# Shaping a minibinder for a bacterial antitoxin

The target, a bacterial antitoxin: MATKKHKVPMRHINIGDLSRGQASRLIKEVADKDEPAYVLRYGKPIAVVISNERYERLMSEGIDPSEH

The starting binder, 77 residues long: SPGPTVVVKLPPSLQKEVLEKLENSDSADANEVKRLLREFAKIGGVHGPFTLPLKDVSDEIIDLFERLLRAIDSLLS

Predicted complex (target, then binder):
């Protein structure tokens, strides 16, 4: 069973990969392509990066994207 | 302005863990997290604890975001 939130690609990137200048690329891609991303620490999410429009839409529907 | 923006949000369970450590510590790591959260608050558009708008996605703001996550990583180590 696929839900609409499973149809939106959710990228996963380790925090270590952000230390080599990849944060700019990640954030700009999230804003441009509207593809949310999790930043992981030891395999566990420590942040979600999401377009403001998508965040507000999900929150208005009672869905907290950081609760994945 | 309607320019591209993103939101960074920490999961609620992580937020609770971070806040507990900040209340119980005066370490360099704790002070850095507090300082960085304060810097983000100056940007405006605060949506709640650890829900950080990245308006106008500038190099300065991206640097603050990276620094914040690294400071949290160190705090939780």
């Amino acid at each position: 069973m696929a839900t609409k939130k499973h149809k939106v690609p959710m990228r996963h990137i380790n925090i270590g990969d952000l230390s080599r200048g990849q944060a700019s690329r990640l954030i700009k891609e999230v804003a441009d392509k509207d593809e949310p991303a999790y930043v992981l620490r030891y395999g566990k999410p420590i942040a979600v990066v999401i377009s403001n429009e998508r965040y507000e839409r999900l929150m208005s529907e009672g869905i907290d994207p950081s609760e994945h | 302005s309607p320019g591209p923006t993103v939101v960074v949000k920490l999961p609620p369970s992580l937020q609770k863990e971070v806040l507990e450590k900040l209340e119980n510590s005066d370490s360099a790591d704790a002070n850095e997290v507090k300082r960085l959260l304060r810097e983000f608050a100056k940007i405006g558009g605060v949506h709640g604890p650890f829900t950080l708008p990245l308006k106008d996605v500038s190099d300065e703001i991206i640097d603050l975001f990276e620094r914040l996550l690294r400071a949290i990583d160190s705090l939780l180590s």

The site combines a target helix bearing Ala23, Ile27, Val30 and Ala31 with strands bearing Val39, Arg41 and Ile46 through Ile50. The binder's first strand forms backbone hydrogen bonds with target Val48, Ile50 and Asn52, while its third helix lies across the neighbouring surface.

All structures and outcomes here are computed predictions, not measurements. Each candidate is compared with the parent, the best design so far, and its substitutions carry forward only if it ranks higher.

## The central hydrophobic surface and paired strand

Candidate 1. Binder Phe65 rests on target Ala23, Ile27 and Val49, and binder Leu69 on target Val39. What do F65Q and L69M do?

Result: The candidate ranks much lower, with no reliable binding pose. Putting polar glutamine against a hydrophobic patch is a plausible cause, though the pair does not isolate it.

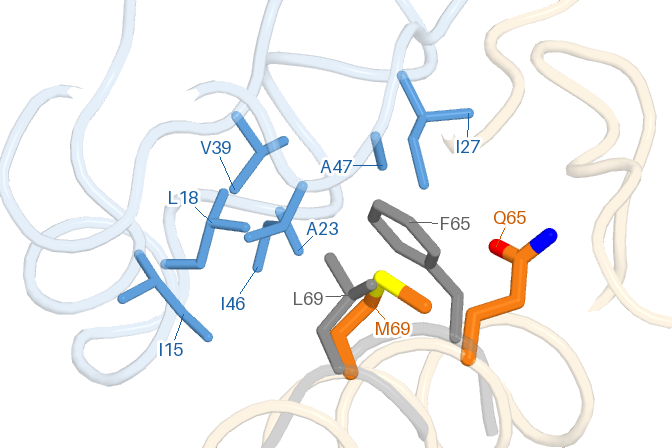
F65Q and L69M overlaid on the parent's pose, with old side chains gray, new ones orange and target residues, including Ile27 and Val39, blue. Here and below, any dashes link polar atoms that lie close in one sampled model; the discussion ignores those that don't recur across predictions.

Candidate 2. Val6, on the binder's first strand, touches target Ile27, Val30, Ala31, Val49 and Ile50; binder loop residue Leu10 only grazes the target. How do V6E and L10Y fare?

Result: They come out far behind, and the binder cannot be placed confidently. Burying glutamate's charge among nonpolar groups is probably costly.

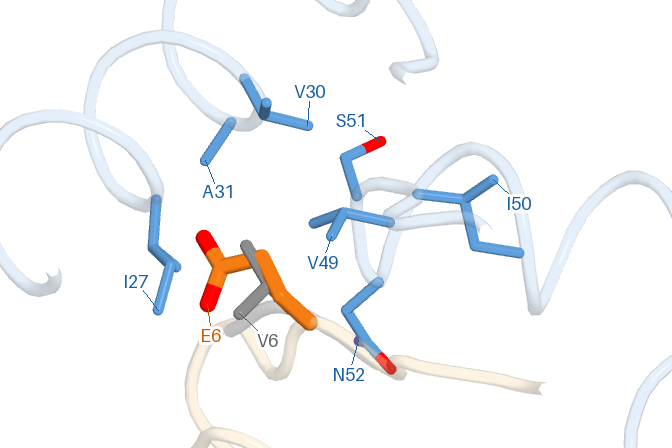
V6E beside target Ile27, Val30, Ala31 and Ile50.

Candidate 3. Binder Val7 pairs with target Ile50 and touches Asn52 and Tyr55. In the binder's loops, Val57 meets target Ile27 and Lys28, and Ser77 hydrogen-bonds to target Arg41. What follows from V7T, V57F and S77Q?

Result: The predicted effect is negative. Thr7 keeps the pairing and hydrogen-bonds to target Asn52, Phe57 trades target Lys28 for Ala31, and Gln77 scarcely reaches the target. Binder positions 73 and 77 lose hydrogen bonds to target Arg41, but no single cause is clear.

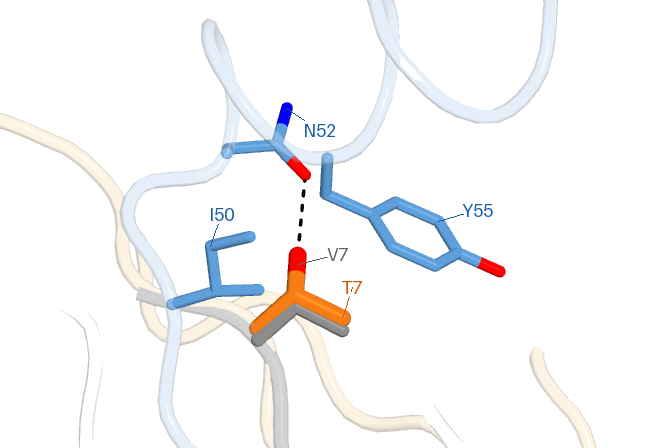
V7T with target Ile50, Asn52 and Tyr55.

Candidate 4. Thr51, on the binder's second strand, touches target Tyr55, while binder Leu69 touches target Val39. Where do T51V and L69M place the design?

Result: It ranks higher and becomes the parent. Val51 stays against target Tyr55, and Met69 reaches target Leu18 and Ala47 as well as Val39. Binder Asp59 also gains a salt bridge to target Arg20. Flexible methionine may fill its hollow better, and its presence here points to F65Q as the likelier problem in candidate 1.

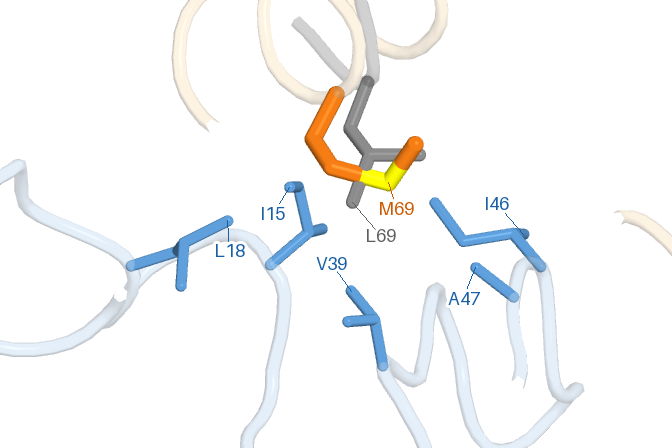
L69M among target Leu18, Val39 and Ala47.

## Around target Ile46 and Ile27

Candidate 5. Leu14, in the binder's first helix, leans on target Ile46, and binder Ser77 bonds to target Arg41. What is the effect of L14I and S77Q?

Result: The pair comes out ahead in the prediction, and both carry forward. Ile14 still touches target Ile46, Gln77 gives up the hydrogen bond, and binder Asp63 gains a salt bridge to target Arg20. The contacts do not clearly explain the gain.

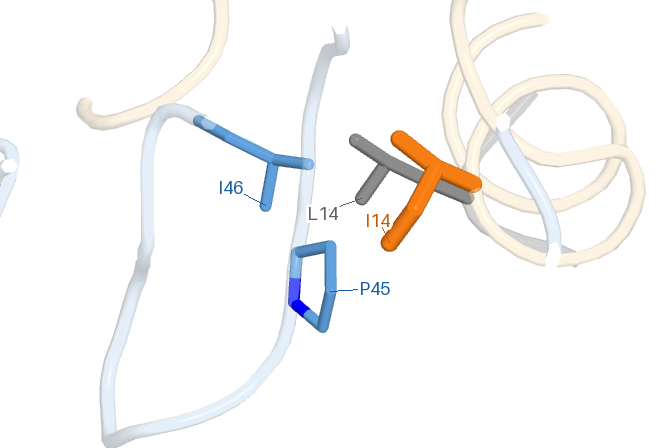
L14I next to target Pro45 and Ile46.

Candidate 6. In the binder's third helix, Ile62 touches target Arg20, Ala23 and Ser24, while Asp73 touches target Ile15 and forms a salt bridge with Arg41. What happens with I62W and D73Q?

Result: The predicted effect is strongly negative. Trp62 meets target Ala23 and Ile27, but binder Leu54 and Phe65 lose their contact with Ile27, and neutral Gln73 cannot keep the salt bridge. Crowding and the lost charge may both contribute.

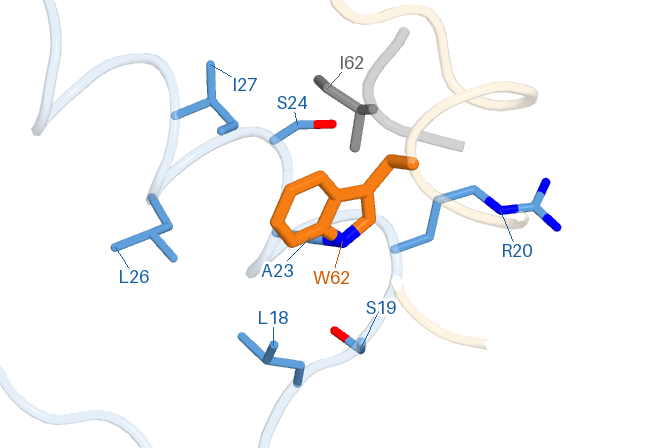
I62W against target Arg20, Ala23, Ser24 and Ile27.

Candidate 7. In this parent, binder Val6 touches target Val30 and Ala31. In the binder's helices, Asn31 has no steady partner and Asp59 makes a backbone hydrogen bond to target Arg20. How do V6M, N31R and D59Y compare?

Result: The candidate ranks higher and is the new parent. Met6 extends its contacts to target Ile27, Ile50 and Ser51, while Arg31 and Tyr59 make no consistent contact. Fuller packing by methionine is a plausible explanation, although it is not tested alone.

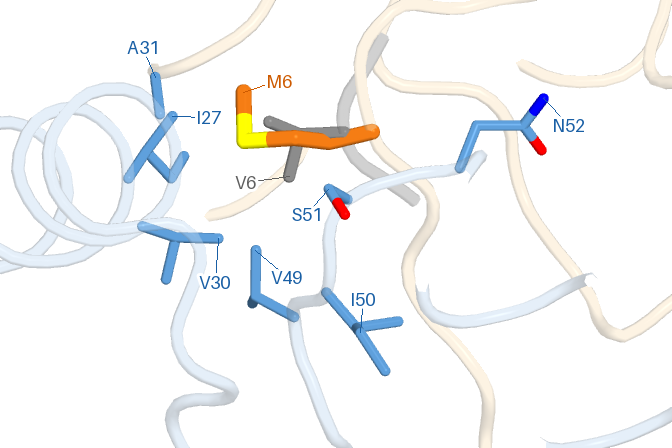
V6M with target Ile27, Val30, Ala31, Ile50 and Ser51.

## The rim near target Asn52 and Lys44

Candidate 8. Binder Pro4, just before the first strand, touches target Asn52, and binder Val51 touches target Tyr55. What do P4Y and V51F bring?

Result: The design falls far behind the parent. Tyr4 finds no steady partner, Phe51 remains on target Tyr55, and binder His47 loses its contacts with target Asn52, Tyr55 and Glu56. The larger rings may disturb this edge.

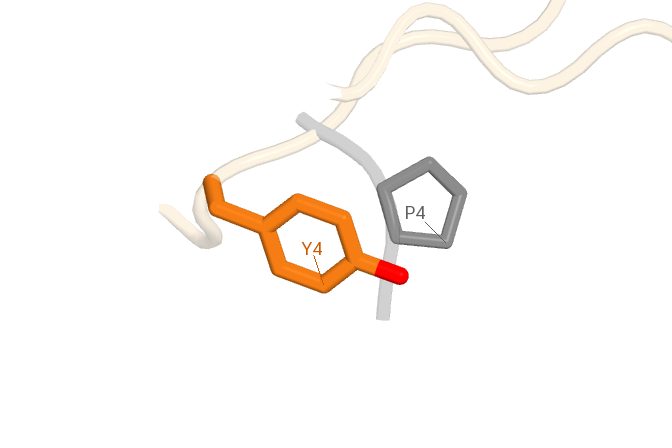
P4Y with the parent overlaid on the new pose and no target residue near enough to draw.

Candidate 9. In the binder's first helix, Ile14 touches target Lys44 and Ile46, and Glu17 forms a salt bridge with that lysine. How do I14F and E17W rank?

Result: Much lower, and no dependable pose emerges. Tryptophan removes the charge pairing, and the aromatic rings may be too bulky here.

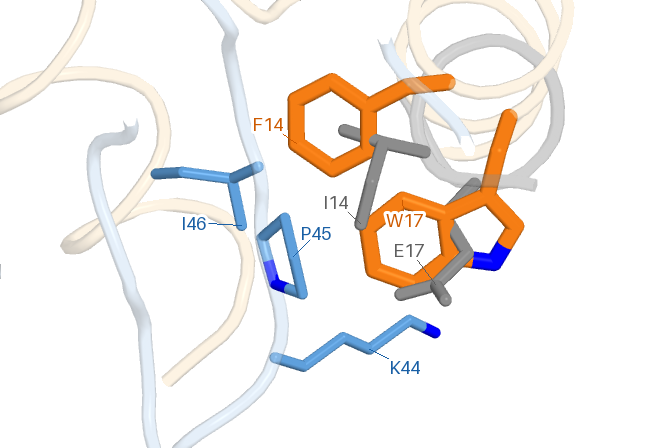
I14F and E17W on the parent's pose, near target Lys44, Pro45 and Ile46.

Candidate 10. Binder Pro4 touches target Asn52, and binder Met6 spans the patch from target Ile27 to Ser51. Binder loop residue His47 hydrogen-bonds to target Asn52 and touches Tyr55 and Glu56. What about P4E, M6V and H47K?

Result: This combination ranks lower. Glu4 shifts to target Ala31, and Val6 loses target Ile50 and Ser51. Lys47 keeps the hydrogen bond and adds a salt bridge to target Glu56. The outcome fits a preference for methionine's reach at position 6 without proving it.

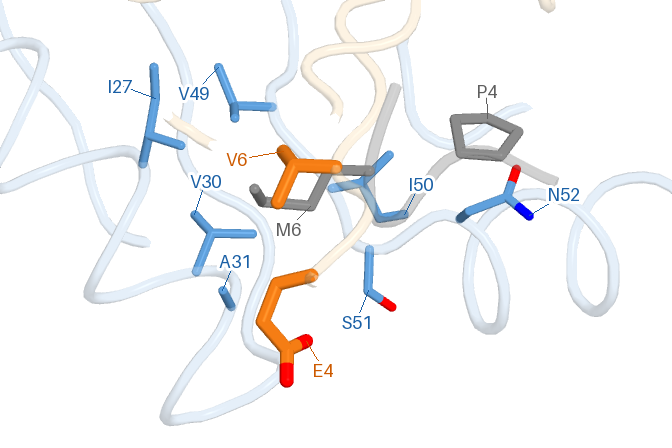
M6V and P4E near target Ile27, Ala31, Ile50 and Asn52.

## The loop beside target Ile46 and the binder's third helix

Candidate 11. Binder loop residue Pro11 lies against target Ile46 and Ser66, while binder Asp73 pairs with target Arg41. What do P11Y and D73P change?

Result: The predicted effect is large and negative. Tyr11 adds target Tyr38, Pro45 and Ala47 and a backbone hydrogen bond to Ile46, but Pro73 loses the salt bridge. Proline lacks a backbone amide hydrogen, so it may also distort the third helix.

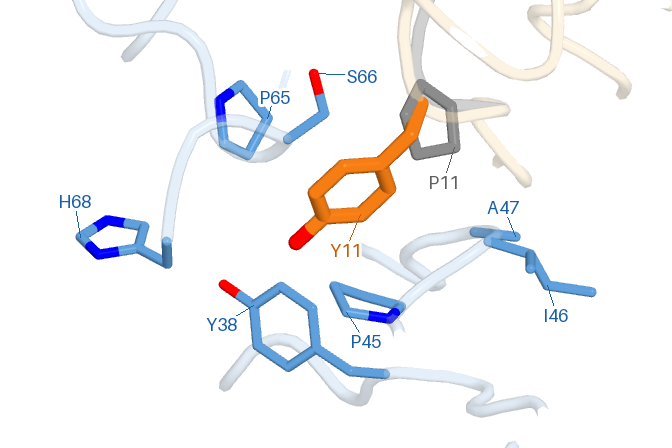
P11Y among target Tyr38, Pro45, Ile46 and Ser66.

Candidate 12. Binder Pro11 touches target Ile46 and Ser66, and binder Phe65 now covers target Ala23, Leu26, Ile27, Val39 and Val49. How do P11S and F65V fare?

Result: They rank far lower. Ser11 bonds to the backbone of target Ile46, but Val65 has no steady contact. Valine seems too short, suggesting that this position needs size as well as hydrophobicity.

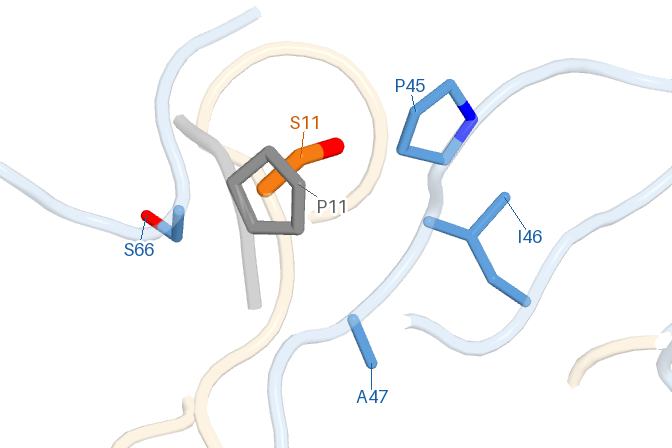
P11S beside target Pro45, Ile46, Ala47 and Ser66.

Candidate 13. Along the binder's third helix, Ile62 meets target Ala23, Ser24 and Ile27; Met69 meets target Leu18, Val39 and Ala47; and Asp73 meets target Ile15 and Arg41. What follows from I62V, M69Y and D73V?

Result: The candidate comes out far behind, its placement uncertain. A shorter side chain, a rigid ring and a missing charge could each spoil the helix's fit.

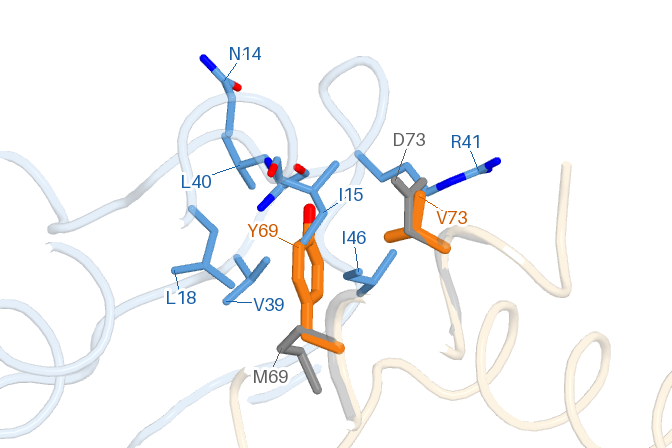
M69Y and D73V on the parent's pose, with target Ile15, Leu18, Val39 and Arg41.

Candidate 14. Binder Pro11 rests on target Ile46 and Ser66, and binder Leu76, ending the third helix, makes a backbone hydrogen bond to target Arg41. Where do P11M and L76Q land?

Result: Far below the parent. Met11 adds target Tyr38, Pro45 and Ala47 and the backbone bond to Ile46, while Gln76 touches target Arg41 without the hydrogen bond. Losing that bond, or proline's rigidity, may outweigh the added packing.

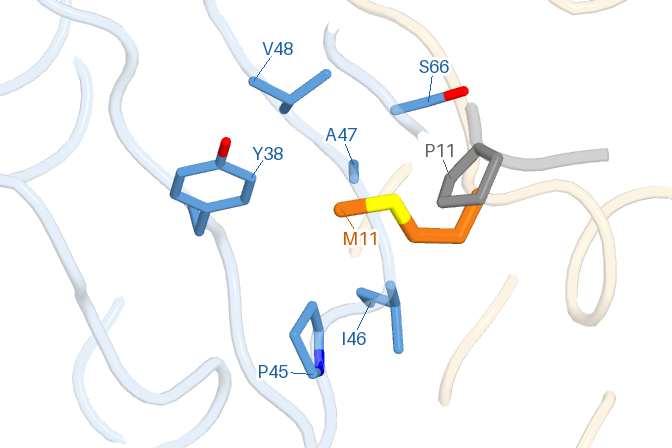
P11M with target Tyr38, Pro45, Ile46 and Ala47.

Candidate 15. Binder Phe65 covers the central hydrophobic patch, and its neighbour Glu66 touches target Ala23. What is the effect of F65Q and E66H?

Result: It is strongly negative, leaving no trustworthy pose. As in candidates 1 and 12, removal of the phenyl ring is the leading suspect.

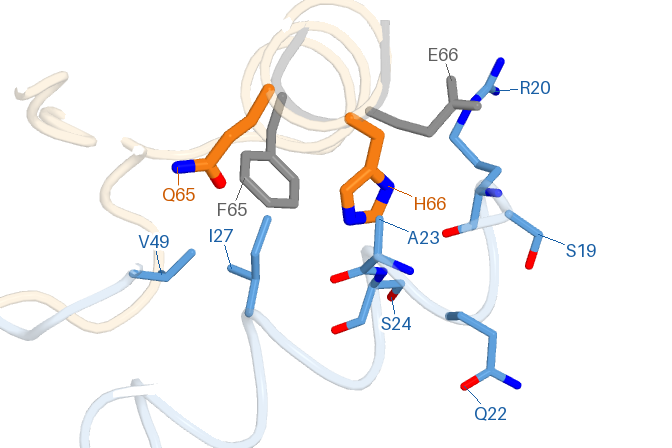
F65Q and E66H on the parent's pose, near target Arg20, Ala23, Ile27 and Val49.

Candidate 16. Binder Pro11 contacts target Ile46 and Ser66, and Leu54, on the binder's second strand, contacts target Ile27. How do P11I and L54W compare?

Result: The design ranks much lower. Ile11 gains the backbone bond to target Ile46, Trp54 moves from target Ile27 to Ala31, and binder Lys9 loses its salt bridge to target Asp64. Tryptophan may shift the binder. Every Pro11 replacement gains that backbone bond yet falls far behind, hinting that proline shapes the loop, though each comes with another substitution.

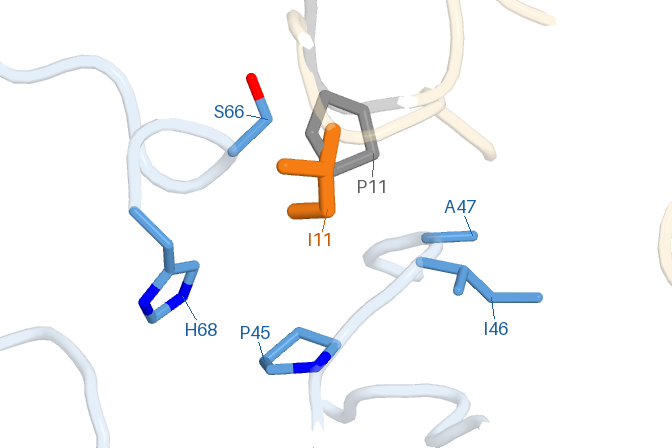
P11I beside target Pro45, Ile46 and Ser66.

## The whole interface

Candidate 7 is the best overall and ranks far higher than the start, with a confidently predicted interface. It carries V6M, L14I, N31R, T51V, D59Y, L69M and S77Q.

Its sequence: SPGPTMVVKLPPSIQKEVLEKLENSDSADAREVKRLLREFAKIGGVHGPFVLPLKDVSYEIIDLFERLMRAIDSLLQ

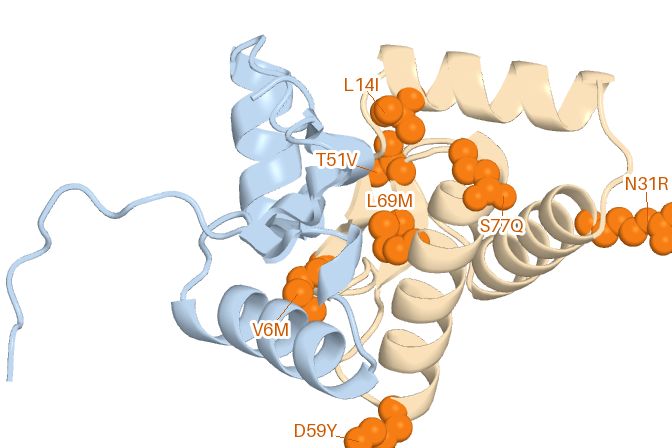
The final complex, with the target pale blue, the binder pale orange and side chains that differ from the start as orange spheres.

The predictions favor a binder that pairs its backbone with the target through positions 5, 7 and 9 and covers the adjoining hydrophobic surface with well-sized side chains. These are aromatic Phe65 at the centre, flexible Met6 and Met69 on either side, and medium aliphatic residues at 14, 51, 54, 57 and 62. At the rim, the favored design pairs binder Asp73 with target Arg41, binder Glu17 with target Lys44, binder Lys9 with target Asp64, and binder His47 with target Asn52.

Because substitutions come in groups, preferences at single positions remain inferences. Within that limit, the predictions favor keeping binder Pro4 and Pro11. They disfavor a small or polar residue at 65, a negative charge at 6, loss of the acid at 73, and bulky aromatics where smaller side chains already fit. Extra contacts at one position do not by themselves make a design rank higher.